An acidic protein surface poses a particular chemical problem: its carboxylates are well solvated, so a binder must make up for the water it displaces while also fitting the nonpolar groups between them. The target here is a DUF3768 domain-containing protein from Pseudomonadota, possibly a single domain of it, and the site consists of strands and loops that mix aspartate and glutamate with phenylalanine and valine. The binder is a nanobody. All structures and outcomes below come from computation, and no affinity has been measured.

Target sequence: MGFDDEVDAARRRLEAALAVKDEPFDDLAALQALLPRIQAKIQSRRLTFQLGGDDDETSIEIVHVERDEALGFIFADDGEYVFESNHEEFFDDFVDEDADSFTLRLYETLRSDLPKYEVETKG

Starting nanobody: QVQLQESGGGLVQPGGSLRLSCTASESISKLRIMGWYRQISGKERELVARIRKNGSRTDYSDSVKGRFTITRDNTKNTVYLQMNSLKRGDTAVYYCNAQWFEDKEKVDIWGQGTQVTVSS

Backbone model:
């Protein structure tokens, strides 16, 4: 593949990426796509991740298995993924518009802070 | 810039009720979390109640569960704390707090506080 062909291909990828960024964000579809990414990245006996919600809002619930407690919830809101913690003293809330970087940050947050939660709370 | 104005504090007898209001200077639809904290004299500021955007999810400290109710009225840009069955231990300065994200960073703001005094 020649230089000009590579430039043309890169330009098409950039144009496609810009077009996708401008489109309306389907919150439910976004969460449905995110769930398997999280499950693949964070394989744990301590945690389960479940798509759920009530009448008003779909979310991914993060449940600590042994404690039988929701640690927090993930929402999709206007093109962003939002983690809302049930235990702000252990896990900070955060947001990201990119599914991969959001998943990485969730992984890092849980890896870093879950031990403190498990030590300092009652089972 | 968002500003919060509390009102509704005052002196009340034990067993009485008060309703605190917190009005935002802009639409509260962008504010993901709004809530009330209190500072009892000689102690650190503690969560009383909070309410999240769109989900009506609420959190209460154990000391106020069943007695206090937080609600949100987007048409008035206002969050309310209904405080019933007040006890002398509820005496504190009550602060409104609001939180949201800008450029992936959590931003929060506080009101000036309103005094609640429960005494006979």
């Amino acid at each position: 593949m020649g230089f000009d062909d590579e430039v043309d291909a890169a330009r098409r990828r950039l144009e496609a990426a810009l077009a996708v960024k401008d489109e309306p964000f389907d919150d439910l579809a976004a969460l449905q796509a995110l769930l398997p990414r999280i499950q693949a990245k964070i394989q744990s006996r301590r945690l389960t991740f479940q798509l759920g919600g009530d009448d008003d809002e779909t979310s991914i619930e993060i449940v600590h298995v042994e404690r039988d407690e929701a640690l927090g919830f993930i929402f999709a809101d206007d093109g962003e993924y939002v983690f809302e913690s049930n235990h702000e003293e252990f896990f900070d809330d955060f947001v990201d518009e990119d599914a991969d970087s959001f998943t990485l940050r969730l992984y890092e947050t849980l890896r870093s802070d879950l031990p403190k939660y498990e030590v300092e709370t009652k089972g | 810039q968002v500003q919060l104005q509390e009102s509704g504090g005052g002196l009340v007898q034990p067993g009485g009720s008060l309703r605190l209001s917190c009005t935002a200077s802009e639409s509260i639809s962008k504010l993901r979390i709004m809530g009330w904290y209190r500072q009892i004299s000689g102690k650190e500021r503690e969560l009383v109640a909070r309410i999240r955007k769109n989900g009506s999810r609420t959190d209460y400290s154990d000391s106020v569960k069943g007695r206090f109710t937080i609600t949100r009225d987007n048409t008035k840009n206002t969050v309310y704390l209904q405080m019933n069955s007040l006890k002398r231990g509820d005496t504190a300065v009550y602060y409104c707090n609001a939180q949201w994200f800008e450029d992936k960073e959590k931003v929060d703001i506080w009101g000036q506080g309103t005094q609640v005094t429960v005494s006979s």

Numbering runs sequentially along each chain and follows no antibody scheme. Mutations are always in the binder, and each is compared with the working design, the best so far.

The first design carries R52->L in CDR2. The arginine lies against target E84, forms salt bridges with E84, E88 and D93, and hydrogen-bonds to the S85 backbone. The mutant comes out behind in the prediction. It has no reliable pose, probably because leucine offers neither a charge nor a side-chain donor to this acidic cluster.

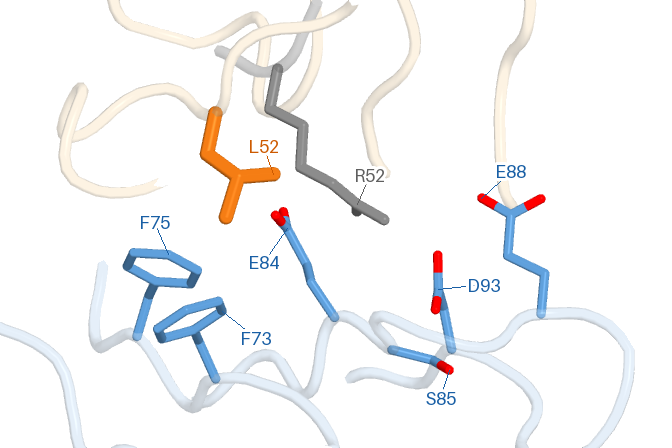
R52->L near target E84, S85, E88 and D93, with the old side chain in gray, the new one in orange and target residues in blue. Only one of the repeated predictions is pictured each time, with dashes for its possible hydrogen bonds; only those that persist from model to model count as bonds in the text.

In CDR3, F101->L replaces a ring that rests on target D93, F94 and V95. The prediction puts this design far behind. No dependable complex emerges, which suggests that a smaller, branched hydrocarbon cannot stand in for the ring.

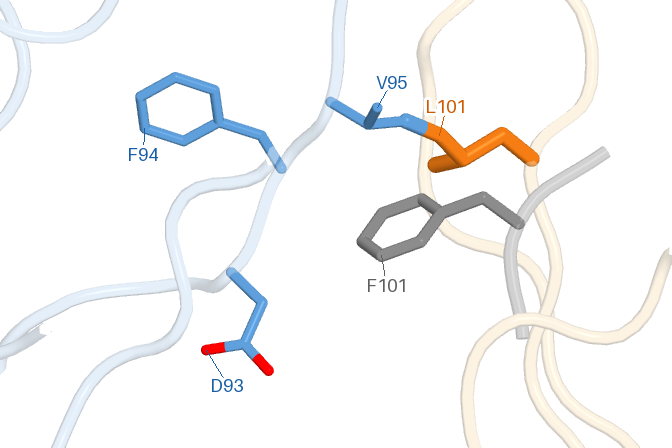
F101->L beside target D93, F94 and V95.

F101->K exchanges the same ring, on target D93 to V95, for a flexible cation. This design also comes out far behind, and its placement is uncertain. Despite the acids nearby, charge apparently does not make up for the lost packing.

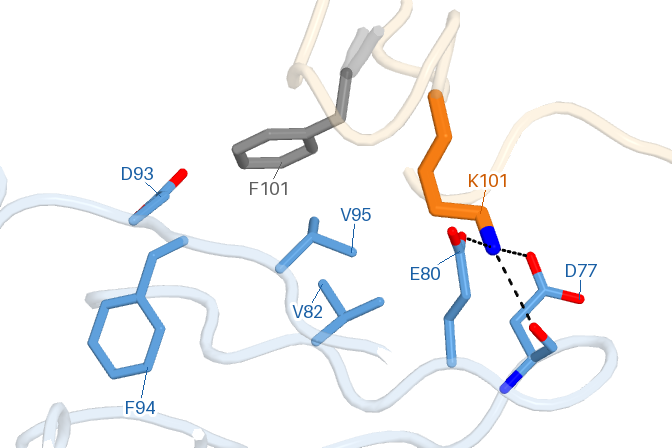
F101->K with target D77, E80, V82 and D93 to V95.

With F101->M, an unbranched nonpolar chain takes the place of the ring on that stretch of the target. The result falls far behind, again without a trustworthy pose. Hydrophobicity alone seems insufficient, and the flat aromatic face is the likelier requirement.

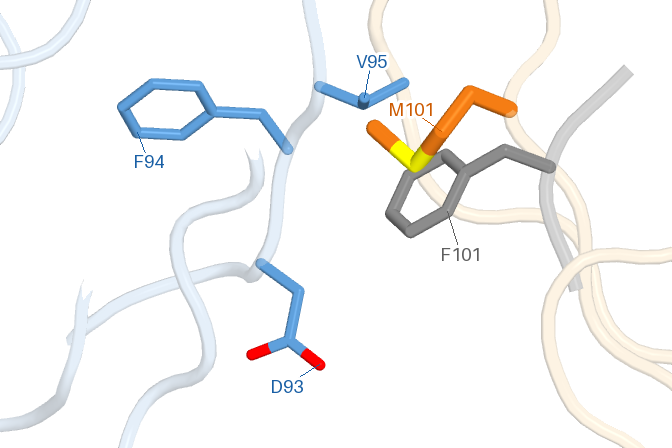
F101->M beside target D93, F94 and V95.

N54->M alters a CDR2 asparagine that only grazes target E57. It comes out ahead in the prediction and joins the working design. Methionine lies across target F75, D77 and E84, while binder R32 trades its salt bridge with E84 for one with E80. The longer chain plausibly covers surface that asparagine leaves open.

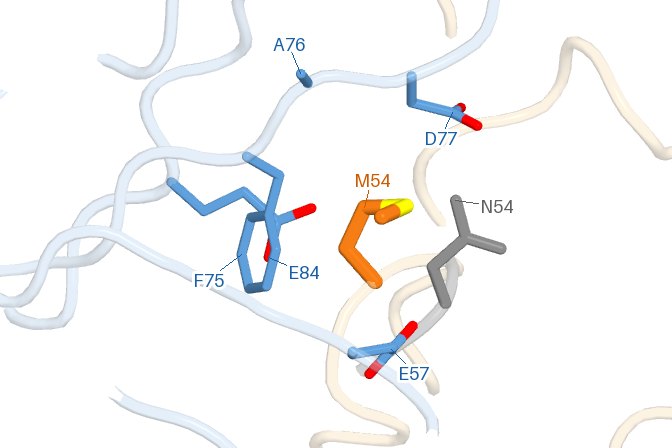
N54->M near target E57, F75, D77 and E84, with the old binder laid onto the new pose.

Next comes R52->K, where the arginine now packs on target E84, bonds to the S85 backbone and pairs with E88 and D93. The prediction places lysine ahead, and it is kept. It preserves these contacts, while binder M54 gains a backbone hydrogen bond to E84 and binder R57 gains a bond to the S85 backbone. A slimmer cation may let the neighboring residues settle closer.

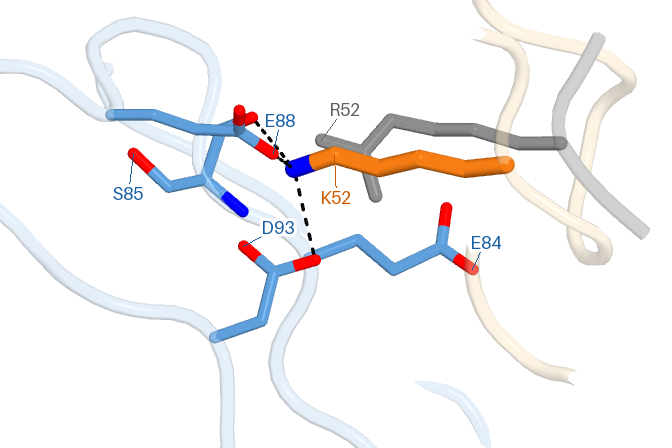
R52->K among target E84, S85, E88 and D93.

M54->P replaces the methionine that covers target F75, D77 and E84 and bonds to E84 through its backbone. This design comes out behind. Proline touches E57 and F75, and binder K52 gains a salt bridge to E84 but loses its links to S85 and E88. Proline's short reach and missing backbone NH are likely causes.

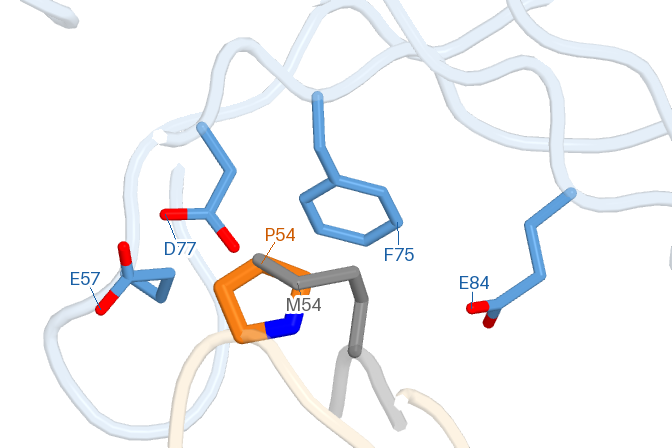
M54->P near target E57, F75, D77 and E84.

F101->W enlarges the ring that sits on target D93, F94 and V95. The design ends up behind, so phenylalanine stays. Tryptophan touches the same residues, but the backbone bond from binder M54 to E84 disappears. An aromatic face appears to preserve the pose, though the extra bulk may disturb the fit elsewhere.

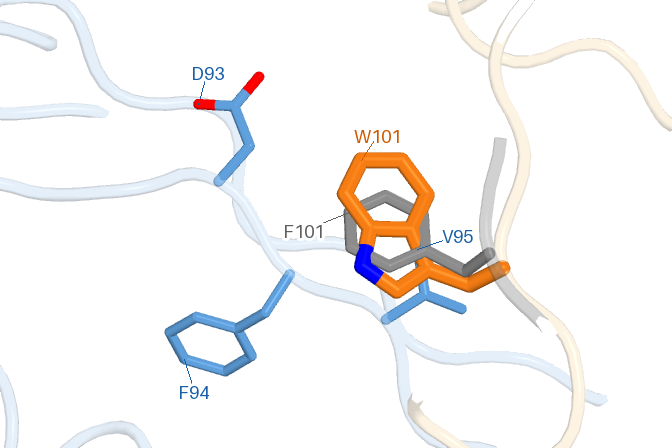
F101->W beside target D93, F94 and V95.

In CDR1, R32->A removes the side chain that forms salt bridges with target D77 and E80. It comes out far behind in the prediction. The model finds no convincing pose, consistent with this long cation anchoring the loop to those acids.

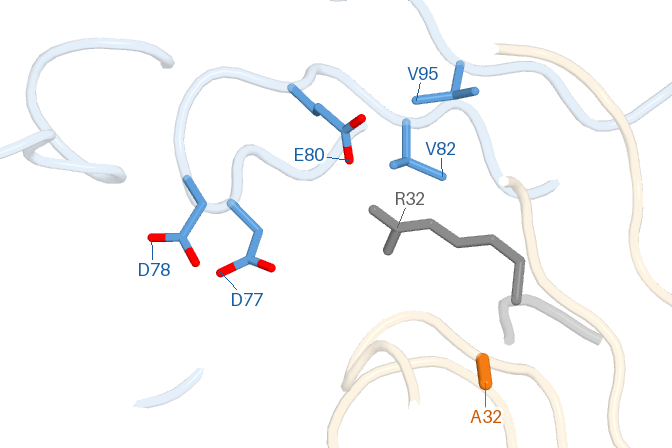
R32->A with target D77, D78, E80, V82 and V95.

K104->V changes a CDR3 lysine that packs and pairs with target D96. The prediction leaves the mutant behind the working design. Valine merely brushes target R105, and binder R57 loses its bond to the S85 backbone. Valine presumably lacks both the length and the charge to engage D96.

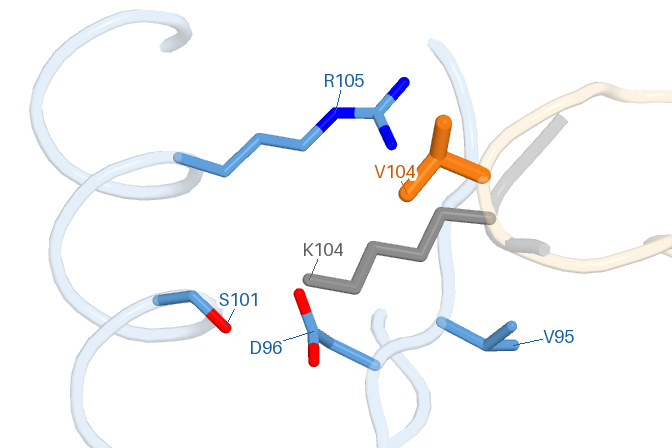
K104->V near target V95, D96, S101 and R105.

R57->Y acts on a CDR2 arginine that packs on target F73 and E84, pairs with E84, and hydrogen-bonds to N86 and the S85 backbone. The design comes out far behind. The binder shifts, tyrosine touches only N86, and contacts are lost from binder R32 to E80, M54 to D77 and G55 to E57. A rigid, neutral ring seems unable to sustain this polar network.

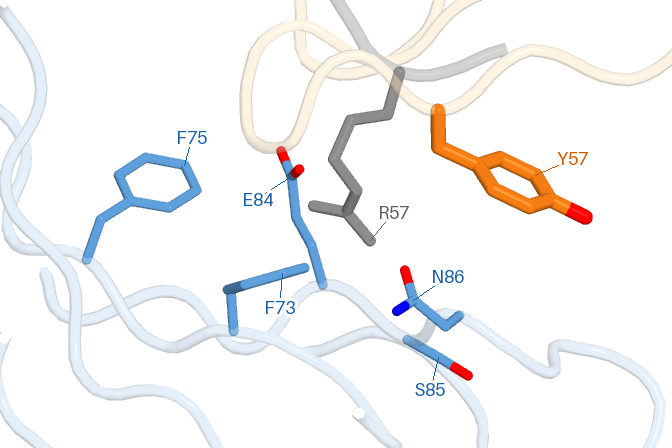
R57->Y with target F73, F75, E84, S85 and N86.

R57->L puts an aliphatic chain in place of that arginine, which spans target F73 and E84 to N86. It too lands far behind. Leucine retains only the F73 contact, and binder M54 comes away from D77 and E84. Both replacements remove a positive charge and its hydrogen-bond donors, the probable common cause.

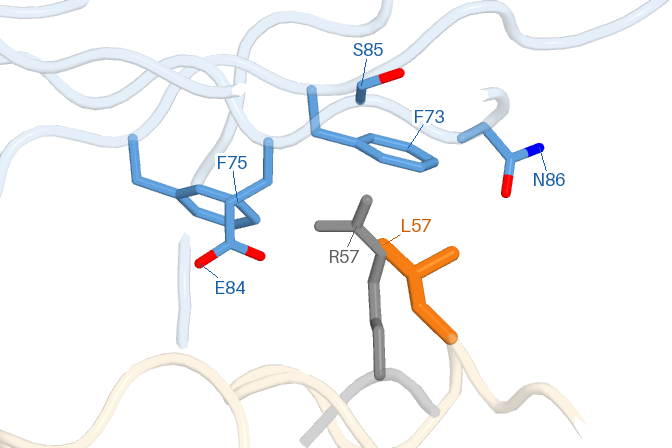
R57->L with target F73, F75, E84, S85 and N86.

G55->T adds a side chain to a CDR2 residue whose sole contact is a backbone hydrogen bond to target E57. This design comes out far ahead in the prediction and becomes the working design. Threonine packs on target F73, F75 and E84 and bonds to E84 through both backbone and side chain. Its methyl and hydroxyl groups appear well matched to a patch where rings adjoin a carboxylate. The interface also rearranges: binder K30 engages D78 and binder R32 bonds to the D77 backbone, while binder R50 releases E88 and binder R57 leaves F73 and E84.

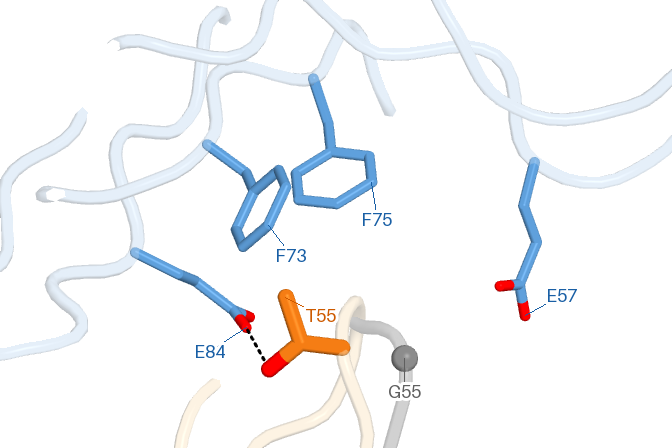
G55->T among target E57, F73, F75 and E84.

S29->T modifies a CDR1 serine in marginal contact with target D78. The prediction comes out about level, and serine is retained. Threonine makes no persistent target contact, while binder R32 gains packing on V95 and loses its bond to the D77 backbone. The position is probably too peripheral for an added methyl to matter.

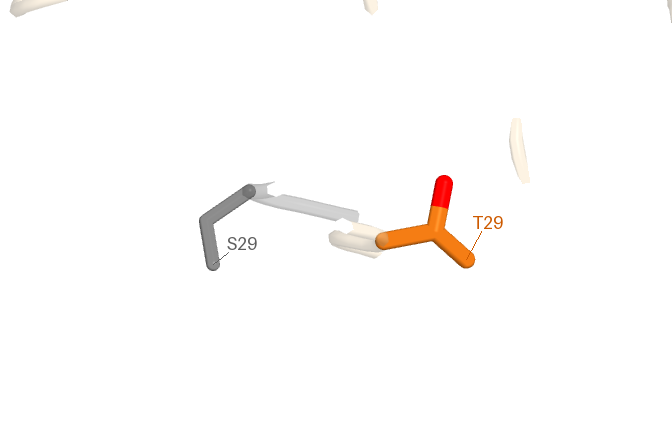
S29->T with the old binder laid onto the new pose and no target residue close enough to draw.

R57->K revisits an arginine that now packs on target N86 and E88, bonds to the N86 backbone and pairs with E88. The two designs are roughly even, so arginine remains. Lysine keeps the N86 packing and the E88 salt bridge, suggesting that charge matters more here than the guanidinium group itself.

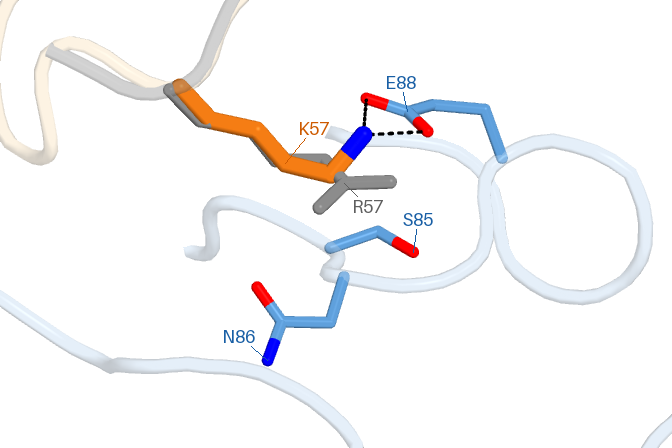
R57->K beside target S85, N86 and E88.

F101->Y adds a hydroxyl to the ring, which at this stage lies on target F94 and V95. It comes out neither ahead nor behind and is not adopted. Tyrosine packs in the same way, and new contacts from binder R32 to V95 and binder K104 to target S101 bring no evident benefit. A six-membered aromatic ring appears to be what this patch accepts best.

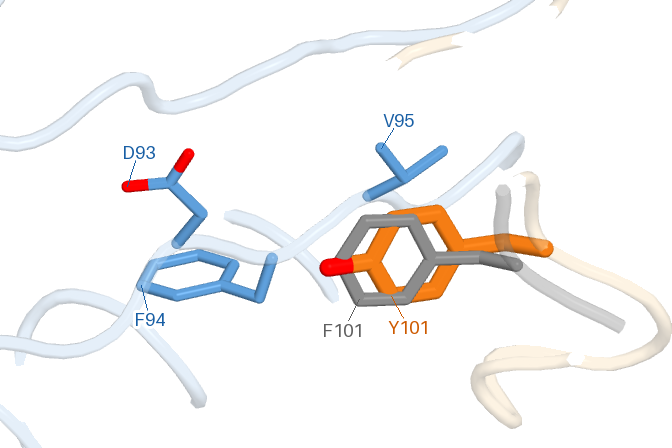
F101->Y beside target D93, F94 and V95.

K52->Y replaces the lysine that packs on target E84, pairs with E88 and D93, and bonds to the S85 backbone. The prediction puts it far behind. Tyrosine keeps only the E84 packing, and binder T55 loses F73. New salt bridges from binder K30 to E80 and binder R50 to E88 do not compensate. As with leucine, the likely problem is a neutral side chain in an acidic cluster.

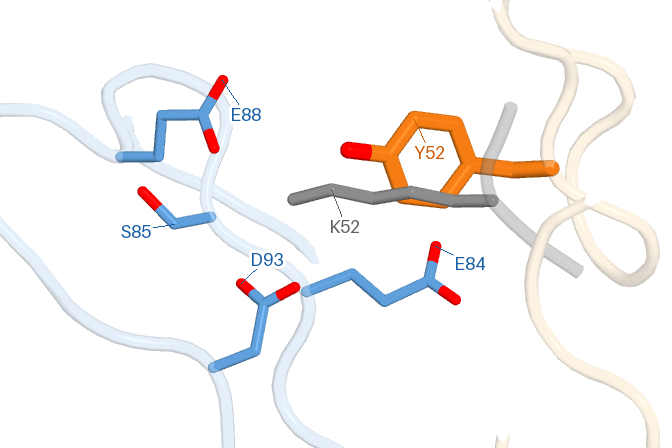
K52->Y among target E84, S85, E88 and D93.

The best design overall combines N54->M, R52->K and G55->T. It comes out far ahead of the start in the prediction, and its interface is modelled with confidence.

Final nanobody: QVQLQESGGGLVQPGGSLRLSCTASESISKLRIMGWYRQISGKERELVARIKKMTSRTDYSDSVKGRFTITRDNTKNTVYLQMNSLKRGDTAVYYCNAQWFEDKEKVDIWGQGTQVTVSS

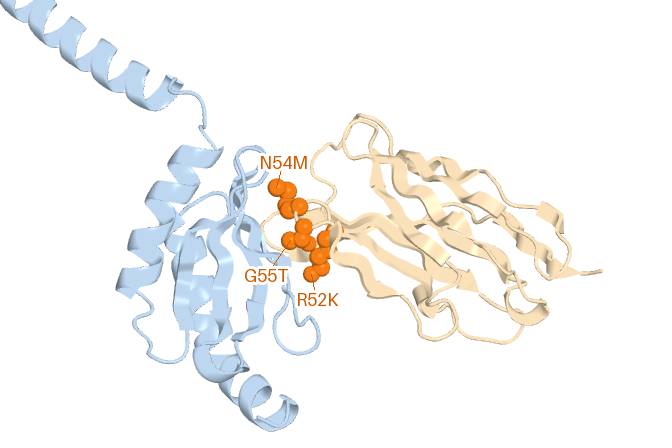
The final complex, with the target in pale blue, the binder in pale orange and the side chains that differ from the start as orange spheres.

For this target, the predictions favor long, positively charged binder side chains facing the acids: arginine at 32 for target D77 and E80, lysine at 52 for E88 and D93, arginine or lysine at 57 for N86 and E88, and lysine at 104 for D96. Binder K30 and K53 also meet the acidic stretch from D77 to E80, though neither is tested by mutation. Between the charges, the predictions favor methionine at 54 and threonine at 55, which together cover target F73 and F75 and hydrogen-bond to E84, and phenylalanine or tyrosine at 101 against F94 and V95. They argue against neutral replacements at 32, 52, 57 and 104, proline at 54, and nonaromatic side chains or, less severely, tryptophan at 101.